Designing a minibinder against a Methylomonas DUF192 domain-containing protein

The surface that the binder covers on this target, a DUF192 domain-containing protein from Methylomonas, is made mostly of loops, with a small contribution from a helix. It mixes several arginines and a few acidic and polar side chains with aromatic and aliphatic ones.

Target sequence: MTLSETRILLLLMWLTTFSCRLEAASQDSGFNTLINLPDQHLALWVSVAADRDSRERGLMHRRELGRREGMLFVYPSARRISIWMKNTLLPLDVLFLDDSGRVVAILDNLPPCRRDPCRVYQMARATKYMLEVNAGFAADNGISIGQALALPEVPYAEE

The starting binder has 94 residues and meets this surface with three strands, a loop and a helix.

Starting design: MLKKLSEKDLPKEVKGVKIVKTYPKGDSIIIELEDGSIMKIEDNNDGRLAVFIKDKDGEETSFYVKRKDPDDENNELTLEDLEEIIKKYKKYLQ

Co-folded model of the target and the binder:
């Protein structure tokens, strides 16, 4: 193997390693899934919570949330979702979505809860999706019951 | 579905709180307490029980309790779960 062949191989290894690092870094974004709201002509960037641990953690301990950011909770099947605001430092609006992405219920302006007991909110209607955004989002953008959001491709949800 | 304790395991009193009756209703277990409170317990399907209590005066309390055995195939409300529920309820009344 000549010196020029060795230098070429080292350069190729460096470029391959660099490319892998860039791809890994770009995949670390927390709010990287798009939800379109066609009726409002806006888009949300969401983090997707599709397993038990991420759904339980939710937006706990976050000190800020962008005005076009949120969290989409995904369950393996529709159920009467219940939630609380324990350790959630930001007030939130919560949108409950059916299988087609239609808004079936809204809890607006849920207050932070820093100390037990934290109220448990439970919906009467079963849904598979729940979307958390900043408080005021629904009112400010005229979000209404029955409106459809463009749901993204989401990972397979766990129990 | 969350299943209630069997009759032989059903206590008449837990942590000083007297139970009048226990029965299933929909996806919930309902427990009526001697003081007139009604307790609704439901499996949240995430390792927790959701508990909703309405006292005789209409005051409402709700909280989660972590299940002792969330993977139990029988999906039964255990005495340990019930003891923890009552313990938390008494704490929150103070």

Each mutant is made from the best design so far and compared with it. All structures and effects on binding come from calculation, and none has been measured.

1. K66N replaces a lysine on the binder's fifth strand that only grazes target E56. Predicted affinity falls. The mutant cannot be placed reliably on the target, so its contacts are unknown, but the lysine may supply some attraction to the glutamate even at a distance.

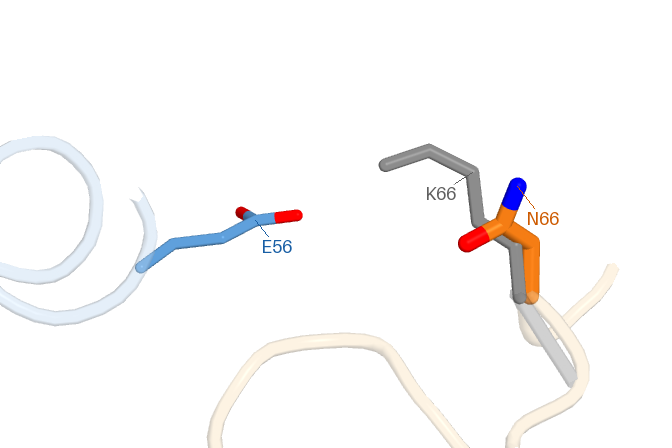
K66N overlaid on the earlier design's pose near target E56, with the old side chain gray, the new one orange and target residues blue. Dashes in these pictures mark polar contacts in a single prediction; the text goes by what most predictions agree on, which may be fewer bonds.

2. F52V puts valine on the binder's fourth strand, where phenylalanine rests against target V120 and Q122. This mutant scores far below the starting design. No dependable complex emerges, and a likely reason is that valine is too short to cover the surface that the ring reaches.

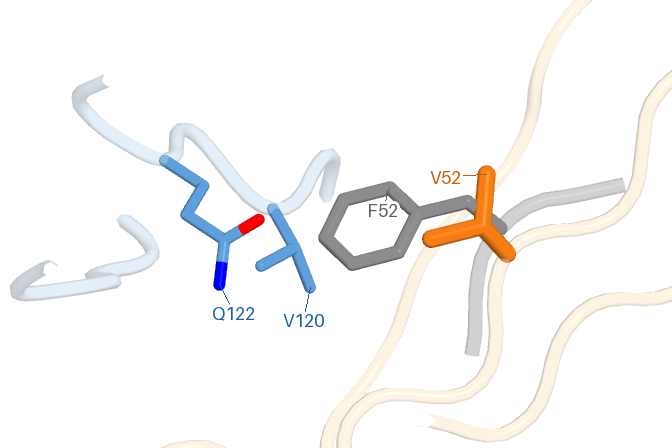
F52V superimposed on the earlier pose, with target V120 and Q122.

3. S62D changes a fifth-strand serine that lies against target V120 and hydrogen bonds to its backbone. The modelled interaction gets much weaker, and the binding geometry becomes uncertain. Aspartate is charged and lacks serine's hydrogen-donating hydroxyl, so it probably makes a poor partner for that backbone.

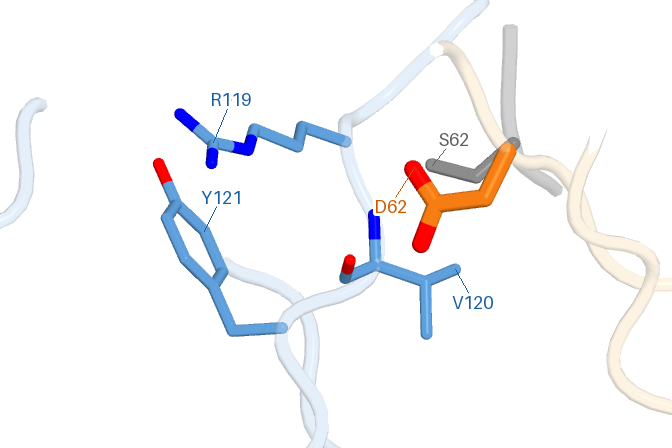
S62D laid onto the earlier pose beside target R119, V120 and Y121.

4. R48G removes a fourth-strand side chain that leans on target E56. Predicted affinity is much lower, with no clear placement of the binder. Loss of the contact and its positive charge could be responsible, as could glycine's tendency to destabilize a strand.

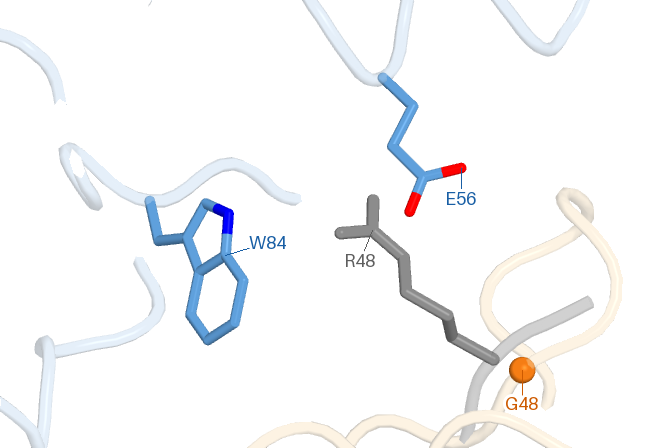
R48G in the earlier design's pose, with target E56 and W84.

5. Y92L alters the binder's helix, where tyrosine sits against target D116 and P117. The substitution is strongly disfavored by the calculation. Leucine's contacts cannot be assigned with confidence, but aromatic rings often stack well on proline, and a branched side chain may be unable to copy that fit.

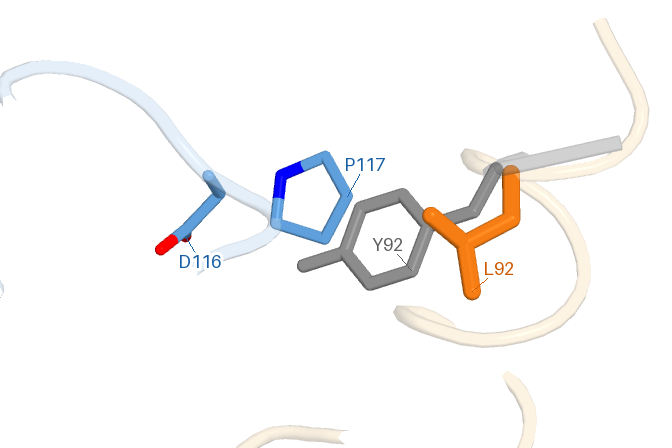
Y92L with target D116 and P117.

6. S62M exchanges the binder serine that bonds to the backbone of target V120 for a longer, nonpolar residue. The mutant scores below the starting design. Its position on the target is unresolved. Since a neutral replacement also loses ground, the serine's small size or its hydroxyl seems to matter.

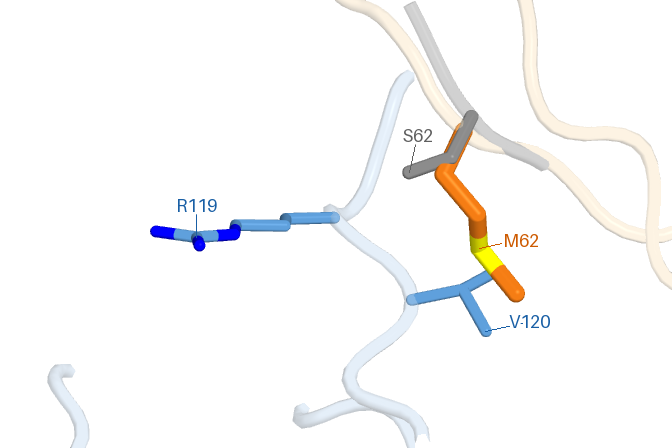
S62M overlaid on the earlier pose near target R119 and V120.

7. Y92F takes only the hydroxyl from the binder tyrosine that touches target D116 and P117. Predicted affinity is lower, and no trustworthy arrangement is found. The loss is milder than with leucine, which suggests that the ring and the hydroxyl each contribute.

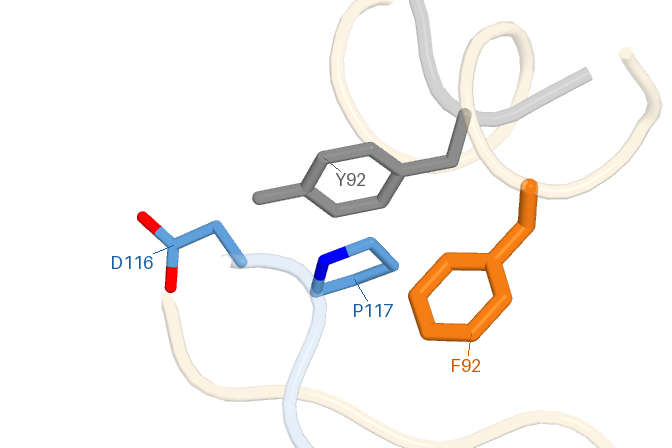
Y92F beside target D116 and P117.

8. D46K reverses the charge of a binder loop residue that lies against target R52. Predicted affinity falls sharply. There is no reliable structure to inspect, though repulsion is a reasonable inference when a lysine is brought toward a surface so rich in arginine.

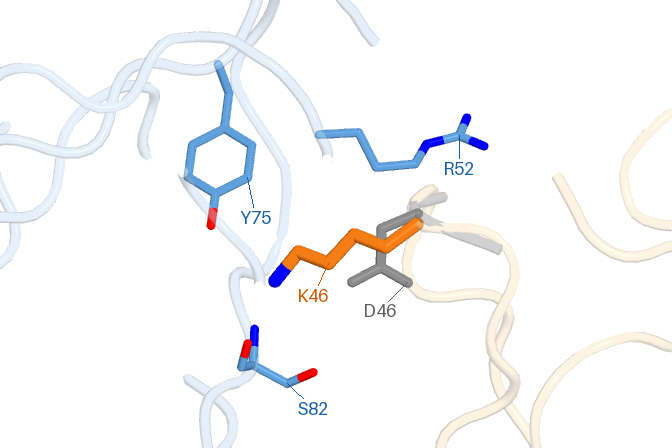
D46K superimposed on the earlier pose, with target R52, Y75 and S82.

9. F52R swaps the binder ring that covers target V120 and Q122 for a long, charged side chain. The modelled interaction becomes far weaker, leaving the binding mode undefined. Taken with the valine result, this suggests that the site needs a broad nonpolar face, which neither replacement offers.

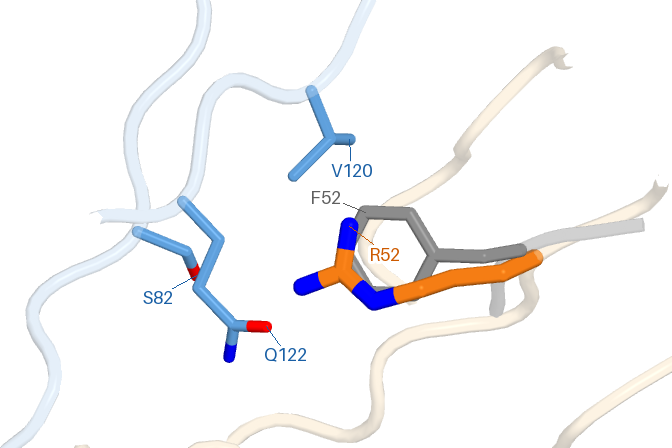
F52R laid onto the earlier pose next to target V120 and Q122.

10. K40Q neutralizes a lysine on the binder's third strand that sits close to another positive charge, target R80. The calculation disfavors it and gives no firm placement. The starting contacts do not explain this, since removing a repulsion would ordinarily help.

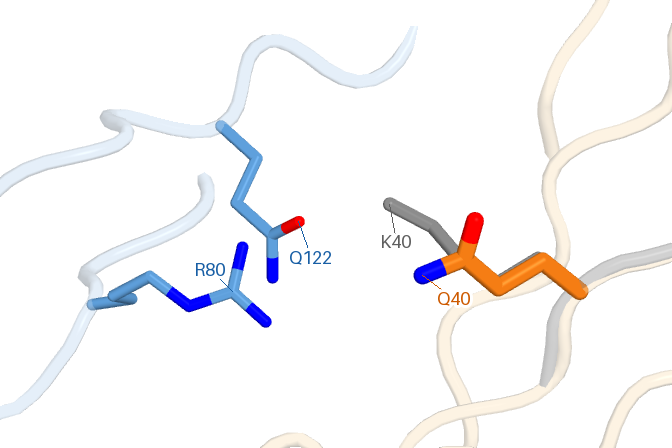
K40Q in the earlier design's pose, with target R80 and Q122.

11. S62E installs glutamate in place of the binder serine that hydrogen bonds to the backbone of target V120. Predicted affinity is far lower, and the new contacts cannot be established. Both acids fare worse than methionine, so negative charge probably adds to the cost of giving up the small serine. The starting design remains the best design so far.

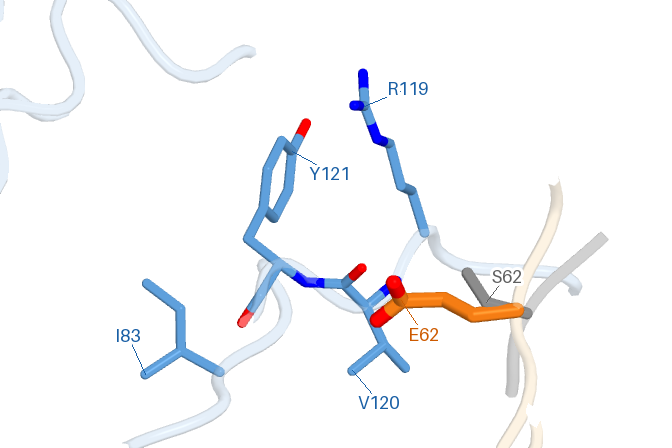
S62E overlaid on the earlier pose among target I83, R119, V120 and Y121.

12. Y64F removes the hydroxyl from a fifth-strand tyrosine. That residue hydrogen bonds to the backbone of target S82 and I83 and to the S82 side chain, while resting on target W84 and V120. Predicted affinity rises, and this mutant becomes the best design so far. Phenylalanine packs against the same target residues without the hydrogen bonds, and elsewhere binder D46 loses its packing against target R52. The bonds may not have repaid the cost of stripping water from the hydroxyl, or the plain ring may simply settle in better.

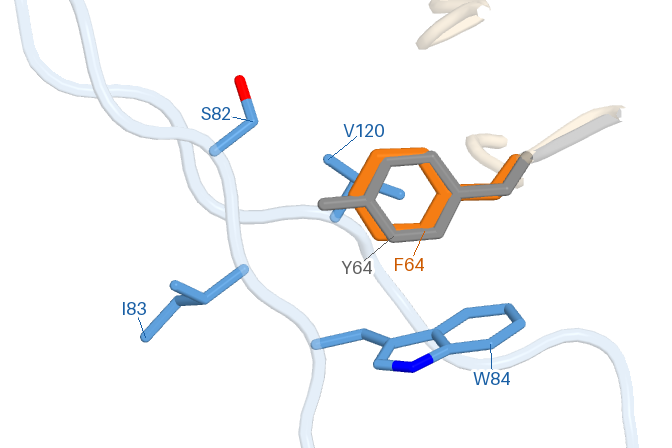
Y64F with target S82, I83, W84 and V120.

13. F64W enlarges the binder ring that now nestles among target S82, I83, W84 and V120. The mutant scores far below the Y64F design. It has no well-defined bound arrangement, plausibly because the indole is too bulky for the space.

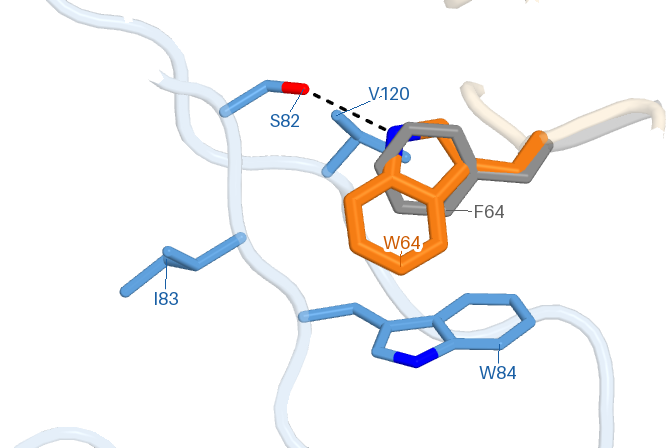
F64W among target S82, I83, W84 and V120.

14. D46E, made with F64 retained, adds a methylene group to the binder loop aspartate, which now only brushes target R52. The modelled interaction gets much stronger, and the substitution is carried forward with Y64F. Glutamate forms salt bridges with target R55 and R79 and lies against target Y75. Binder R48 also gains a salt bridge to target E56 and contact with target W84. The extra length apparently lets the same negative charge reach arginines that aspartate does not engage, a reading that also fits the poor showing of lysine here.

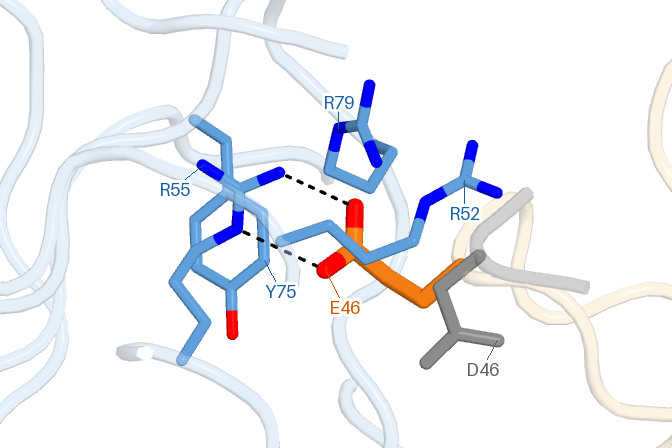
D46E with target R52, R55, Y75 and R79.

15. Y92F is now made in the design carrying F64 and E46, where the tyrosine still meets target D116 and P117. Predicted affinity falls, so tyrosine stays. Phenylalanine keeps the contact with P117 but loses the one with D116, supporting the idea that the ring serves the proline while the hydroxyl extends toward the aspartate.

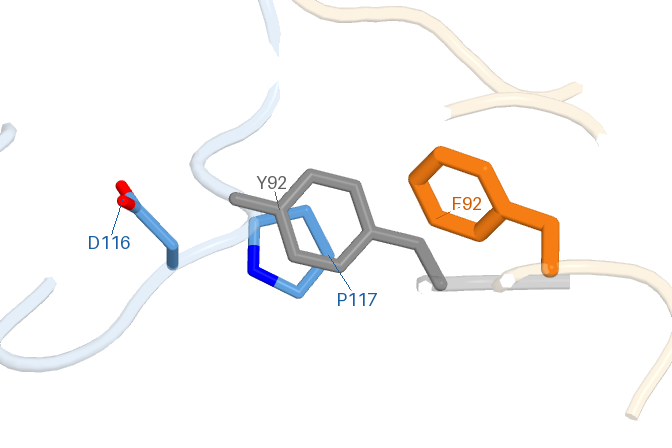
Y92F next to target D116 and P117.

16. R48Y replaces the binder arginine that pairs with target E56 and touches target W84. Predicted affinity is essentially unchanged, and arginine is retained. Tyrosine hydrogen bonds to E56 and packs against both target residues, while binder K66 picks up a salt bridge to E56. These contacts probably make up for the lost arginine pairing.

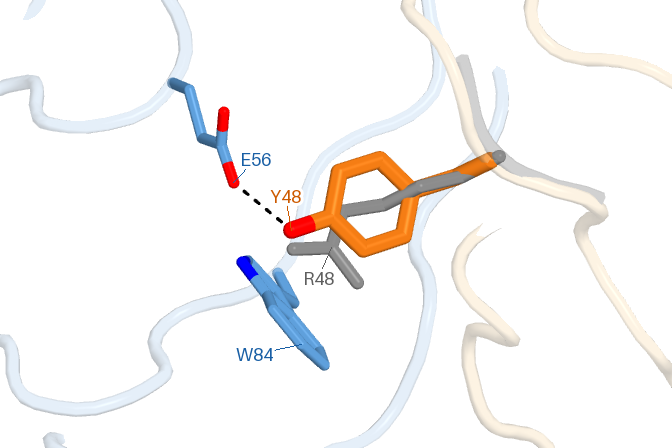
R48Y with target E56 and W84.

17. F64L puts an aliphatic side chain where the binder's phenylalanine contacts target S82, I83, W84 and V120. This mutant scores below the best design so far. Leucine holds on to W84 and V120 only. Elsewhere, binder E42 loses its hydrogen bond to target Q122, and binder K40 is no longer close to target R80. Leucine seems to underfill a site that tryptophan may overfill.

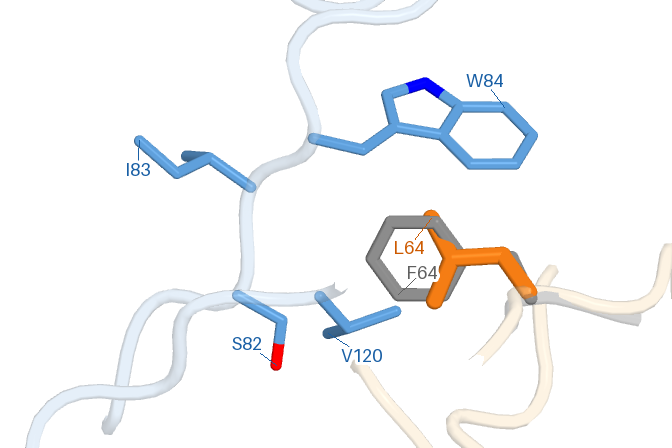
F64L beside target S82, I83, W84 and V120.

18. N44D gives a negative charge to a binder loop asparagine that, in the best design so far, makes only glancing contact with target R79 and S82. The modelled interaction stays about as strong, and the substitution is not kept. Aspartate is just as peripheral. Binder K66 gains a salt bridge to target E56, while binder R48 loses its own along with its contact with target W84, and these shifts may roughly cancel.

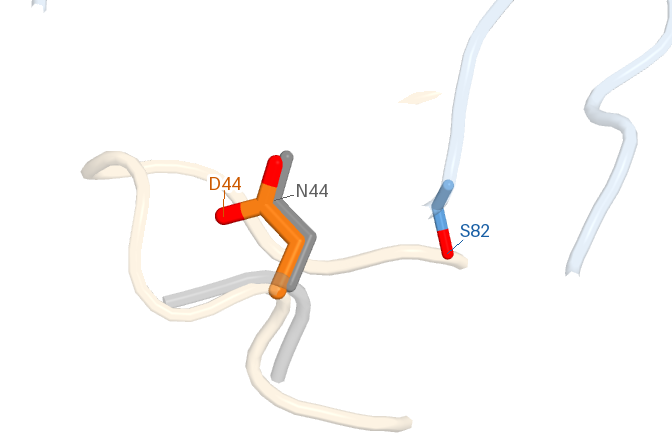
N44D near target S82.

The best design overall carries Y64F and D46E. Its predicted affinity is far higher than that of the starting design, and its interface is modelled with confidence.

Final design: MLKKLSEKDLPKEVKGVKIVKTYPKGDSIIIELEDGSIMKIEDNNEGRLAVFIKDKDGEETSFFVKRKDPDDENNELTLEDLEEIIKKYKKYLQ

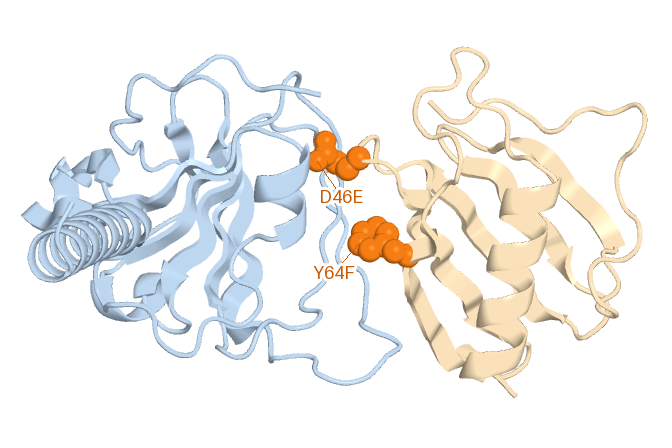
The whole final complex, with the target pale blue, the binder pale orange and the side chains that differ from the start as orange spheres.

The predictions favor a binder that brings well-sized aromatic rings to the target's loops. At binder position 64, phenylalanine suits the patch formed by target S82, I83, W84 and V120 better than tyrosine, leucine or tryptophan. Position 52 favors phenylalanine against target V120 and Q122, and position 92 favors tyrosine, hydroxyl included, against target D116 and P117. Position 62 does best with a small serine that bonds to the backbone of target V120.

Around this packing, the calculation favors complementary charges with enough reach, most clearly glutamate at binder position 46 for target R55 and R79. In the final model, binder E42 also pairs with target R80 and binder D71 with target R52, although neither is tested by substitution. Binder position 48 accepts arginine or tyrosine against target E56 and W84, and position 44 accepts asparagine or aspartate.

The binder changes to avoid most, by these predictions, are an acid at 62, valine or arginine at 52, tryptophan at 64, leucine at 92, lysine at 46 and glycine at 48. The lysines at binder positions 40 and 66 are also favored over the neutral replacements tried, even though their contacts look unhelpful or marginal.